A helical minibinder against a bacterial pyridoxamine 5'-phosphate oxidase N-terminal domain-containing protein

The binder covered a surface of loops, strands and helices on its target, a bacterial pyridoxamine 5'-phosphate oxidase N-terminal domain-containing protein. Methionine, proline and tryptophan side chains lay there among charged and polar neighbours.

Target sequence: MLEIDTNTEWGARVARRLRDETMIWLTTVSASGAPQPSAVWFLWYEGNVLIYSKPDMPKLRNIASNPAVALHFDGNGRGGDLVVISGKAELGPQTPPADEMPAYVEKYAPNIARNGWTAAQFAQMYSVALWVTPLRVRGH

Starting binder, 94 residues: SASYLGRMSEALRRRYRRGVFESLKDNLAVRGKDLSPALKRRLLRLLRQFRDAEITQKELRRRGRREIARERDSPGAEAFLRFYDRFFDALPFQ

A model of the two together, with the target as the first chain:
């Protein structure tokens, strides 16, 4: 398990962003080697990153053929506040639906409601779980 | 993992379509109070066609927009059209 050193200013910032930010960029690699970034909701959970996807999305096919992924947050627009995570992705067919993950529901309830959804409806639509195991964190 | 996606694909698609259907149906009831009964009936028909895979999501959006726009002089229809567009704009995110 990758550990983030919260005794440093940068490590504390990484931990806070993983906890509090609602959007991250997930880059997956297609069968032909093309990097494909997509914006996703995510939950930092027990040292890993949980993502729920709609069925038939390219990211699902990509990680099935190549588990190597990157995650990055938006920076500050001036080349600072950078967090980039290299990791390994896998499908999580044993993962509970999103509405049965209390931490996920708590984090995303405002966003789900704003879109006109209930948590159950979100979970029904975004029913494919995937997990990213972080291997390395970089940035400044 | 690829095998899992293949075996479950149709069940996952049905689940997705039902989720979209239930959400739009519930929102039509709550947000569509000022829409004409005829418009609500036409929209419900489109929603059922999508649930049953008789039309695509793209067609549901296109045809639903067209139906709502026919009543655009109503403030209720204008507001519902904005919600309808926002609903579909949110689905590709994530």
């Amino acid at each position: 398990m990758l550990e983030i050193d919260t005794n440093t200013e940068w490590g504390a910032r990484v931990a806070r962003r993983l906890r509090d930010e609602t959007m991250i960029w997930l880059t997956t690699v297609s069968a032909s080697g093309a990097p494909q970034p997509s914006a996703v909701w995510f939950l930092w959970y027990e040292g890993n990153v949980l993502i729920y996807s709609k069925p038939d999305m390219p990211k699902l096919r990509n990680i099935a053929s190549n588990p190597a992924v990157a995650l990055h947050f938006d920076g500050n627009g001036r080349g600072g506040d950078l967090v980039v995570i290299s990791g390994k992705a896998e499908l999580g067919p044993q993962t509970p639906p999103a509405d049965e993950m209390p931490a996920y529901v708590e984090k995303y309830a405002p966003n789900i409601a704003r879109n006109g959804w209930t948590a159950a409806q979100f979970a029904q639509m975004y029913s494919v779980a995937l997990w990213v195991t972080p291997l390395r964190v970089r940035g400044h | 993992s690829a095998s899992y996606l293949g075996r479950m694909s149709e069940a996952l698609r049905r689940r997705y379509r039902r989720g979209v259907f239930e959400s739009l149906k519930d929102n039509l009831a709550v947000r569509g109070k000022d829409l004409s009964p005829a418009l609500k009936r036409r929209l419900l028909r489109l929603l059922r066609q999508f649930r049953d895979a008789e039309i695509t999501q793209k067609e549901l959006r296109r045809r639903g927009r067209r139906e709502i726009a026919r009543e655009r002089d109503s403030p209720g229809a204008e507001a519902f059209l904005r919600f309808y567009d926002r609903f579909f704009d949110a689905l590709p995110f994530q």

The binder's first helix ran across target P55, M125 and Q121, with its R13 forming a salt bridge to target D56. Its fourth helix rested on target W117 and reached toward M23 and A39. All structures and binding effects described here came from calculation, not experiment. Each mutant was made from the best design so far and compared with it.

The first mutant combined N27P and F87T. Binder N27 had hydrogen-bonded to the backbone of target G116, and F87 had lain against target W117. This mutant was predicted to bind far worse, and no reliable pose emerged. Proline may have disrupted the first helix, or threonine may have been too small to cover the tryptophan.

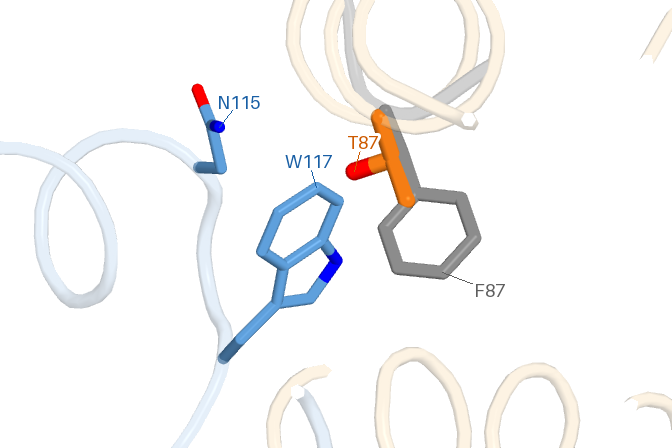
F87T laid onto the earlier pose near target N115 and W117, with the old side chain gray, the new one orange and target residues blue. The close-ups each come from a single predicted structure, whose polar contacts are dashed; some don't hold up in repeat predictions, and the text doesn't count them.

L5F and L12Y replaced leucines in the first helix, where L5 had touched target L60 and L91, and L12 target P55 and V128. Predicted binding stayed about the same. F5 only grazed the target, while Y12 kept the leucine's partners and added S127, suggesting room for a ring there. Neither change was kept.

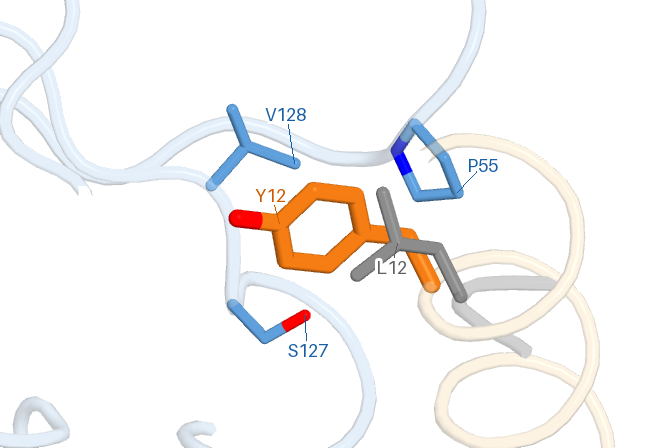
L12Y beside target P55, S127 and V128.

Y16W enlarged a first-helix ring that had nestled against target K54, P55 and M125. The mutant was predicted to bind worse and was dropped. Tryptophan met the same residues, although the binder's terminal Q94 left target V40. The larger ring may have fitted less comfortably in this setting, but the contacts gave no clear explanation.

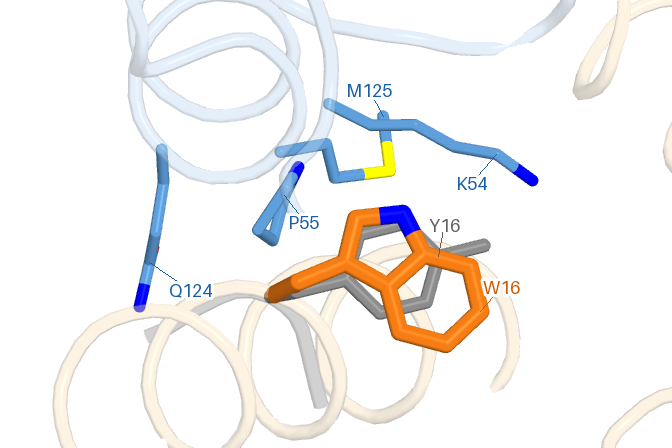
Y16W among target K54, P55, Q124 and M125.

E22S and S23A altered adjacent residues of the first helix. E22 had brushed target Q121, while S23 had rested on it and hydrogen-bonded to the backbone of target G116. The pair was predicted to bind better and became the best design so far. S22 now hydrogen-bonded to Q121, and A23 stayed against it while giving up the bond to G116. The new bond or alanine's preference for helices may have helped, though neither change was tested alone.

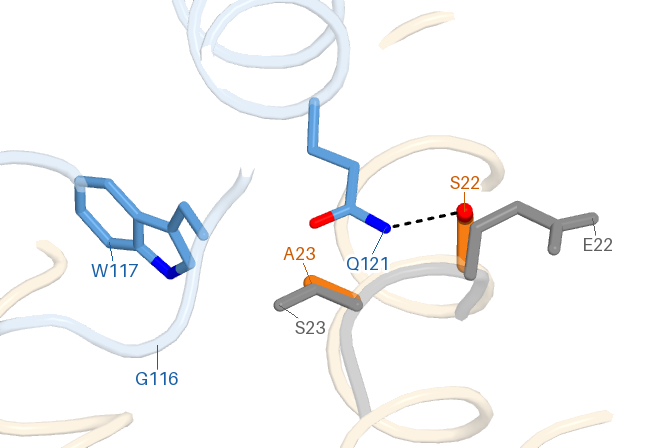
E22S and S23A near target G116, W117 and Q121.

In the same helix, V20L and D26V changed a valine that had touched target M125 and an aspartate that had hydrogen-bonded to target Q121. Far worse binding was predicted, and the binder could not be placed with confidence. Valine cannot make the aspartate's bond, and leucine may have crowded the methionine; either could have caused the loss.

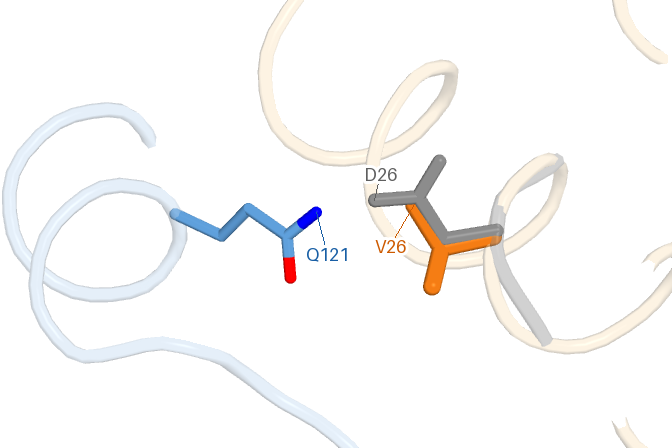
D26V laid onto the earlier pose beside target Q121.

P92E replaced a fourth-helix proline that had only skimmed target K54. Predicted to bind better, this mutant became the best design so far. Glutamate touched K54 just as lightly, so contacts did not explain the gain. Attraction to the lysine's positive charge or release of the proline's backbone constraint was a plausible cause.

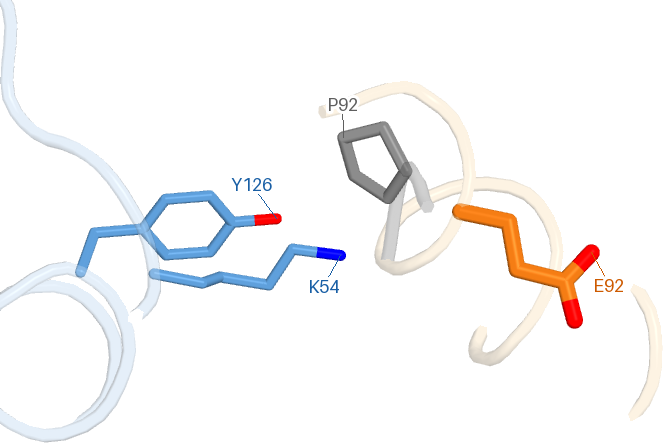
P92E near target K54 and Y126.

The next mutant paired E54R, in a binder loop without lasting target contact, with F93T, which removed a fourth-helix ring from target M23 and A39. The prediction hardly moved, and the pair was set aside. T93 just reached A39, while binder Q94 traded target M57 and K59 for W41, a shift that may have offset the lost packing.

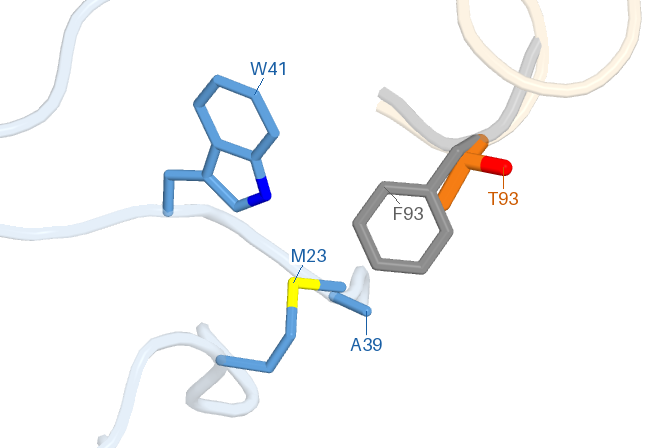
F93T near target M23, A39 and W41.

L12W and Y16W placed tryptophans a helical turn apart, where leucine had met target P55 and V128 and tyrosine had met K54, P55 and M125. Binding was predicted to be much the same, so neither was retained. Both rings kept those partners, and binder R13 and R15 gained contacts with target P55 and S127, respectively. These additions, or the changes adopted in the meantime, may have absorbed the earlier cost of Y16W.

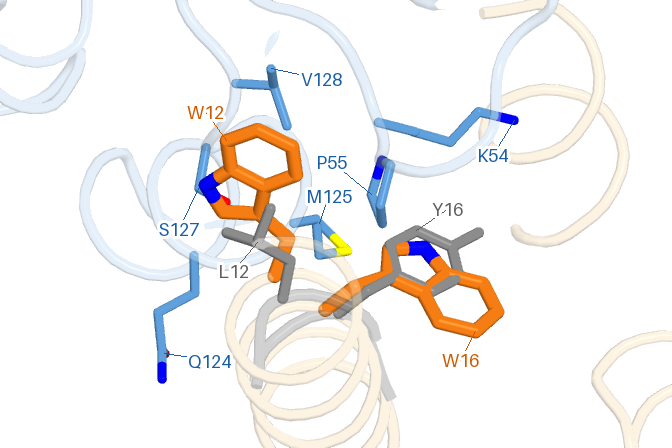
L12W and Y16W beside target K54, P55, M125 and V128.

L12E put a charge where the binder's leucine had covered target P55 and V128, and F87Y added a hydroxyl to the ring on target W117. The result was predicted to bind worse. Y87 still lay on W117, but E12 lost V128 and scarcely reached P55. A carboxylate facing a nonpolar patch seemed the likelier cause, although the hydroxyl could have contributed.

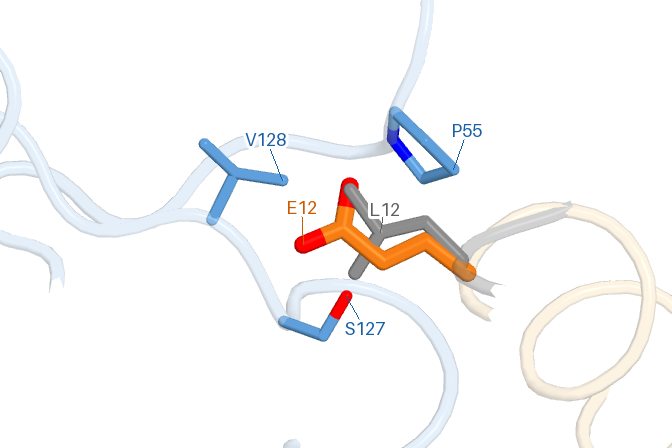
L12E near target P55, S127 and V128.

R18H and R86D replaced arginines in the first and fourth helices that had grazed target Q124 and R114, respectively. Predicted binding was essentially unchanged, and the arginines stayed. H18 still brushed Q124 and D86 had no consistent partner, suggesting that both positions were peripheral.

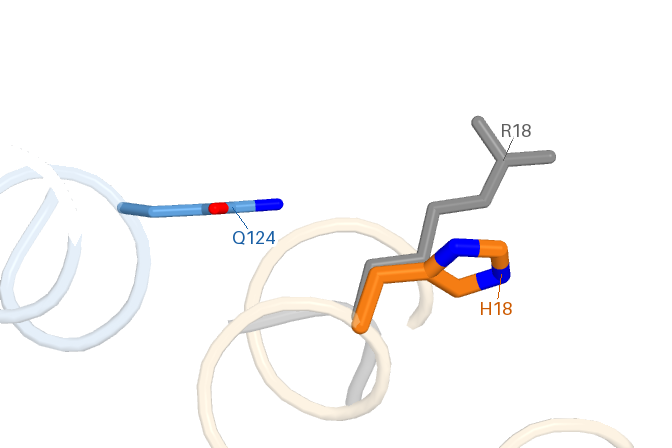
R18H beside target Q124.

S1F and L91W changed opposite ends of the binder. S1 had lightly touched target L91, while the binder's own L91 had sat against target W117 and M125 and hydrogen-bonded through its backbone to K54. The prediction was for worse binding. F1 found no stable partner, W91 lay against target W41 instead, and binder A90 lost target N115 and W117. The bulky tryptophan probably displaced the end of the fourth helix, though its effect was not isolated.

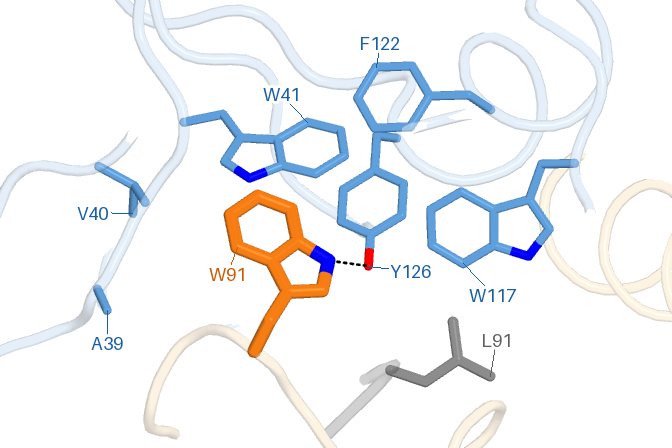
L91W, with the old binder laid onto the new pose, near target W41, W117 and Y126.

S1H and F93R altered the binder's serine at the fringe of target L91 and its ring on target M23 and A39. This mutant was predicted to bind about as well and was not adopted. H1 skimmed target A64 and L91, and R93 skimmed A39 and N115. Binder R86 gained a hydrogen bond to the backbone of target R114, which perhaps made up for the ring.

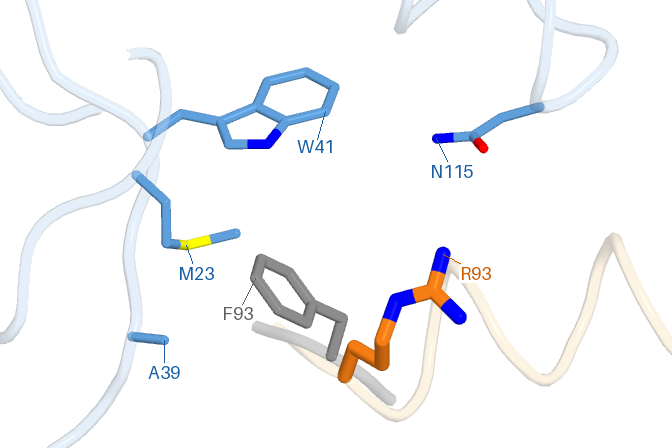
F93R among target M23, A39, W41 and N115.

R15K exchanged positive side chains in the first helix, where arginine had lain along target Q124 and S127. It made no appreciable difference to predicted binding and was not kept. Lysine met both residues, so the arginine's guanidinium group appeared unnecessary.

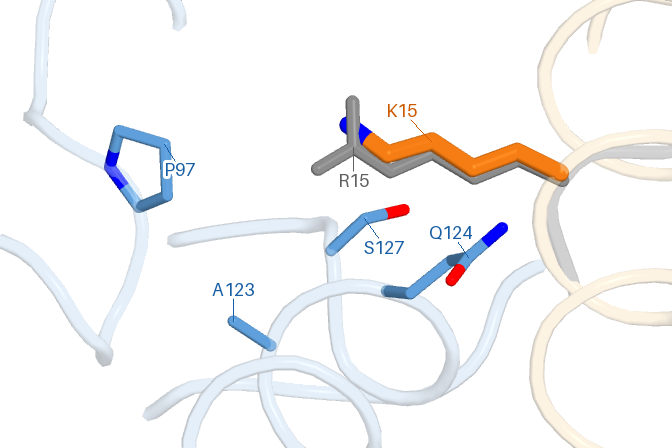
R15K near target P97, A123, Q124 and S127.

M8A shortened a first-helix residue that had no persistent contact with the target. Predicted binding held level, and methionine was retained. Alanine was equally uninvolved, and although binder L12 slipped off target V128, the interface seemed to depend little on this position.

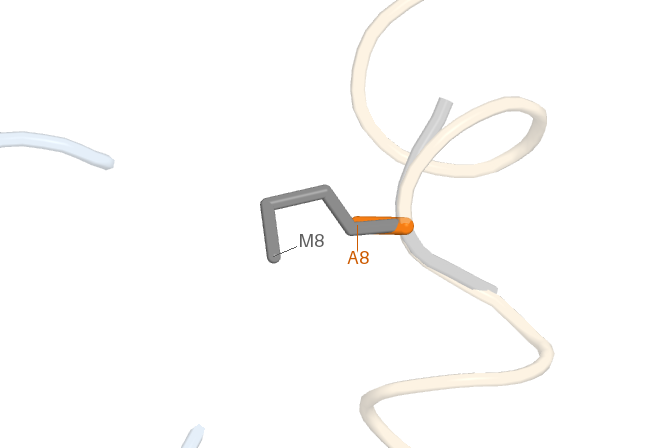
M8A, with no target residue close enough to be drawn.

R15L removed the charge from the binder side chain resting on target Q124 and S127. The mutant was expected to bind about equally well and was passed over. Leucine held only Q124, which suggested that neither the charge nor the contact with S127 was essential.

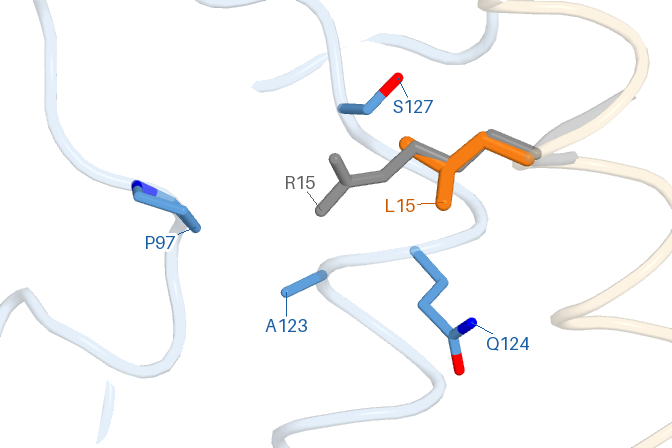
R15L near target P97, A123, Q124 and S127.

K33A trimmed a lysine in a binder loop that had no regular partner on the target. Predicted binding remained similar, and the lysine stayed. Alanine found no partner either, as would be expected outside the interface.

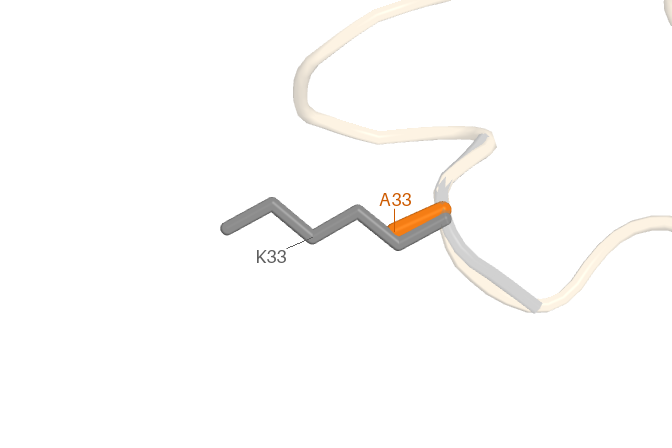
K33A, with no target residue near enough to show.

R15Y put a ring in place of the binder's arginine on target Q124 and S127. Binding was predicted to be neither better nor worse, and the change was left out. Y15 kept both partners and hydrogen-bonded through its backbone to Q124, a bond that apparently brought little net benefit.

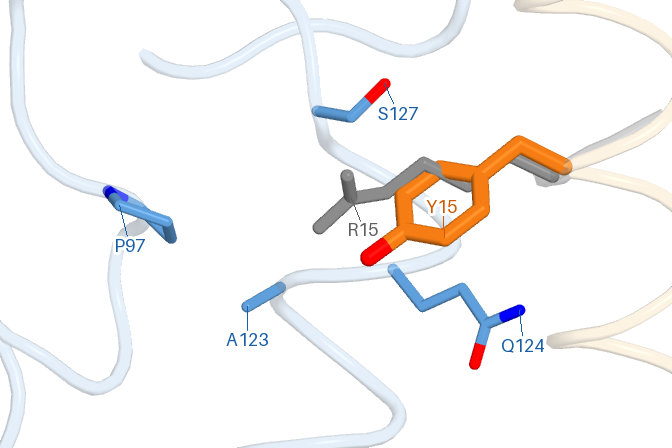
R15Y near target P97, A123, Q124 and S127.

V30T, at a first-helix position without sustained target contact, was combined with F93T, which took the ring off target M23 and A39. Little changed in predicted binding, and neither was carried forward. T30 stayed free of the target and T93 grazed both former partners. Binder Q94 again moved to target W41, possibly compensating.

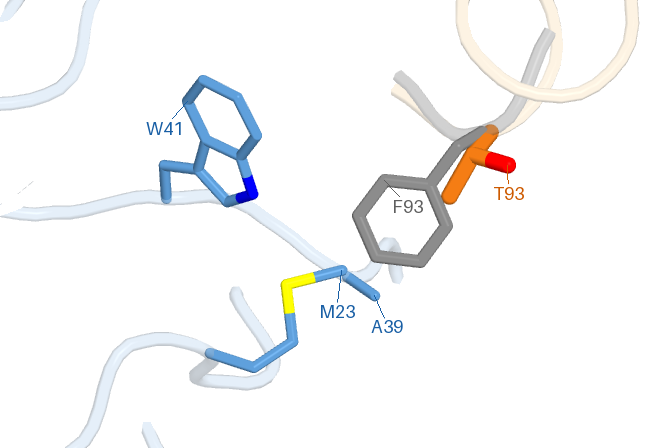
F93T beside target M23, A39 and W41.

The best design overall carried E22S, S23A and P92E. It was predicted to bind far better than the starting design, with a confidently modelled interface.

Final sequence: SASYLGRMSEALRRRYRRGVFSALKDNLAVRGKDLSPALKRRLLRLLRQFRDAEITQKELRRRGRREIARERDSPGAEAFLRFYDRFFDALEFQ

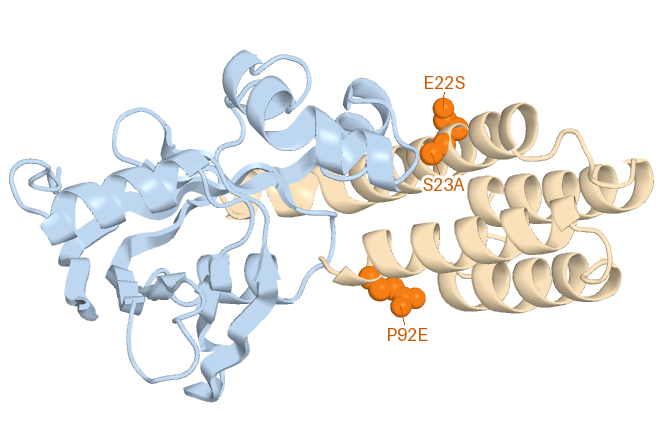
The final complex, with the target pale blue, the binder pale orange and side chains that differ from the start as orange spheres.

The predictions favored a binder that covered the target's nonpolar patches and offered hydrogen bonds beside them. In the first helix, this meant leucine or an aromatic ring at position 12 over target P55 and V128, with Y16 and V20 against target M125. Small S22 and A23 joined D26 around target Q121, and N27 bonded to target G116. The salt bridge from binder R13 to target D56 persisted but was never tested. In the fourth helix, F87, A90 and L91 covered target W117, and glutamate was preferred to proline at position 92, near target K54.

Binder positions 15 and 93 accepted varied side chains, and positions 8 and 33 tolerated alanine. The predictions disfavored Y16W on its own. They also argued, though only through paired changes, against a negative charge at position 12, a bulky ring at position 91 and, most strongly, N27P with F87T or V20L with D26V, each of which disturbed a hydrogen bond and a nonpolar contact together.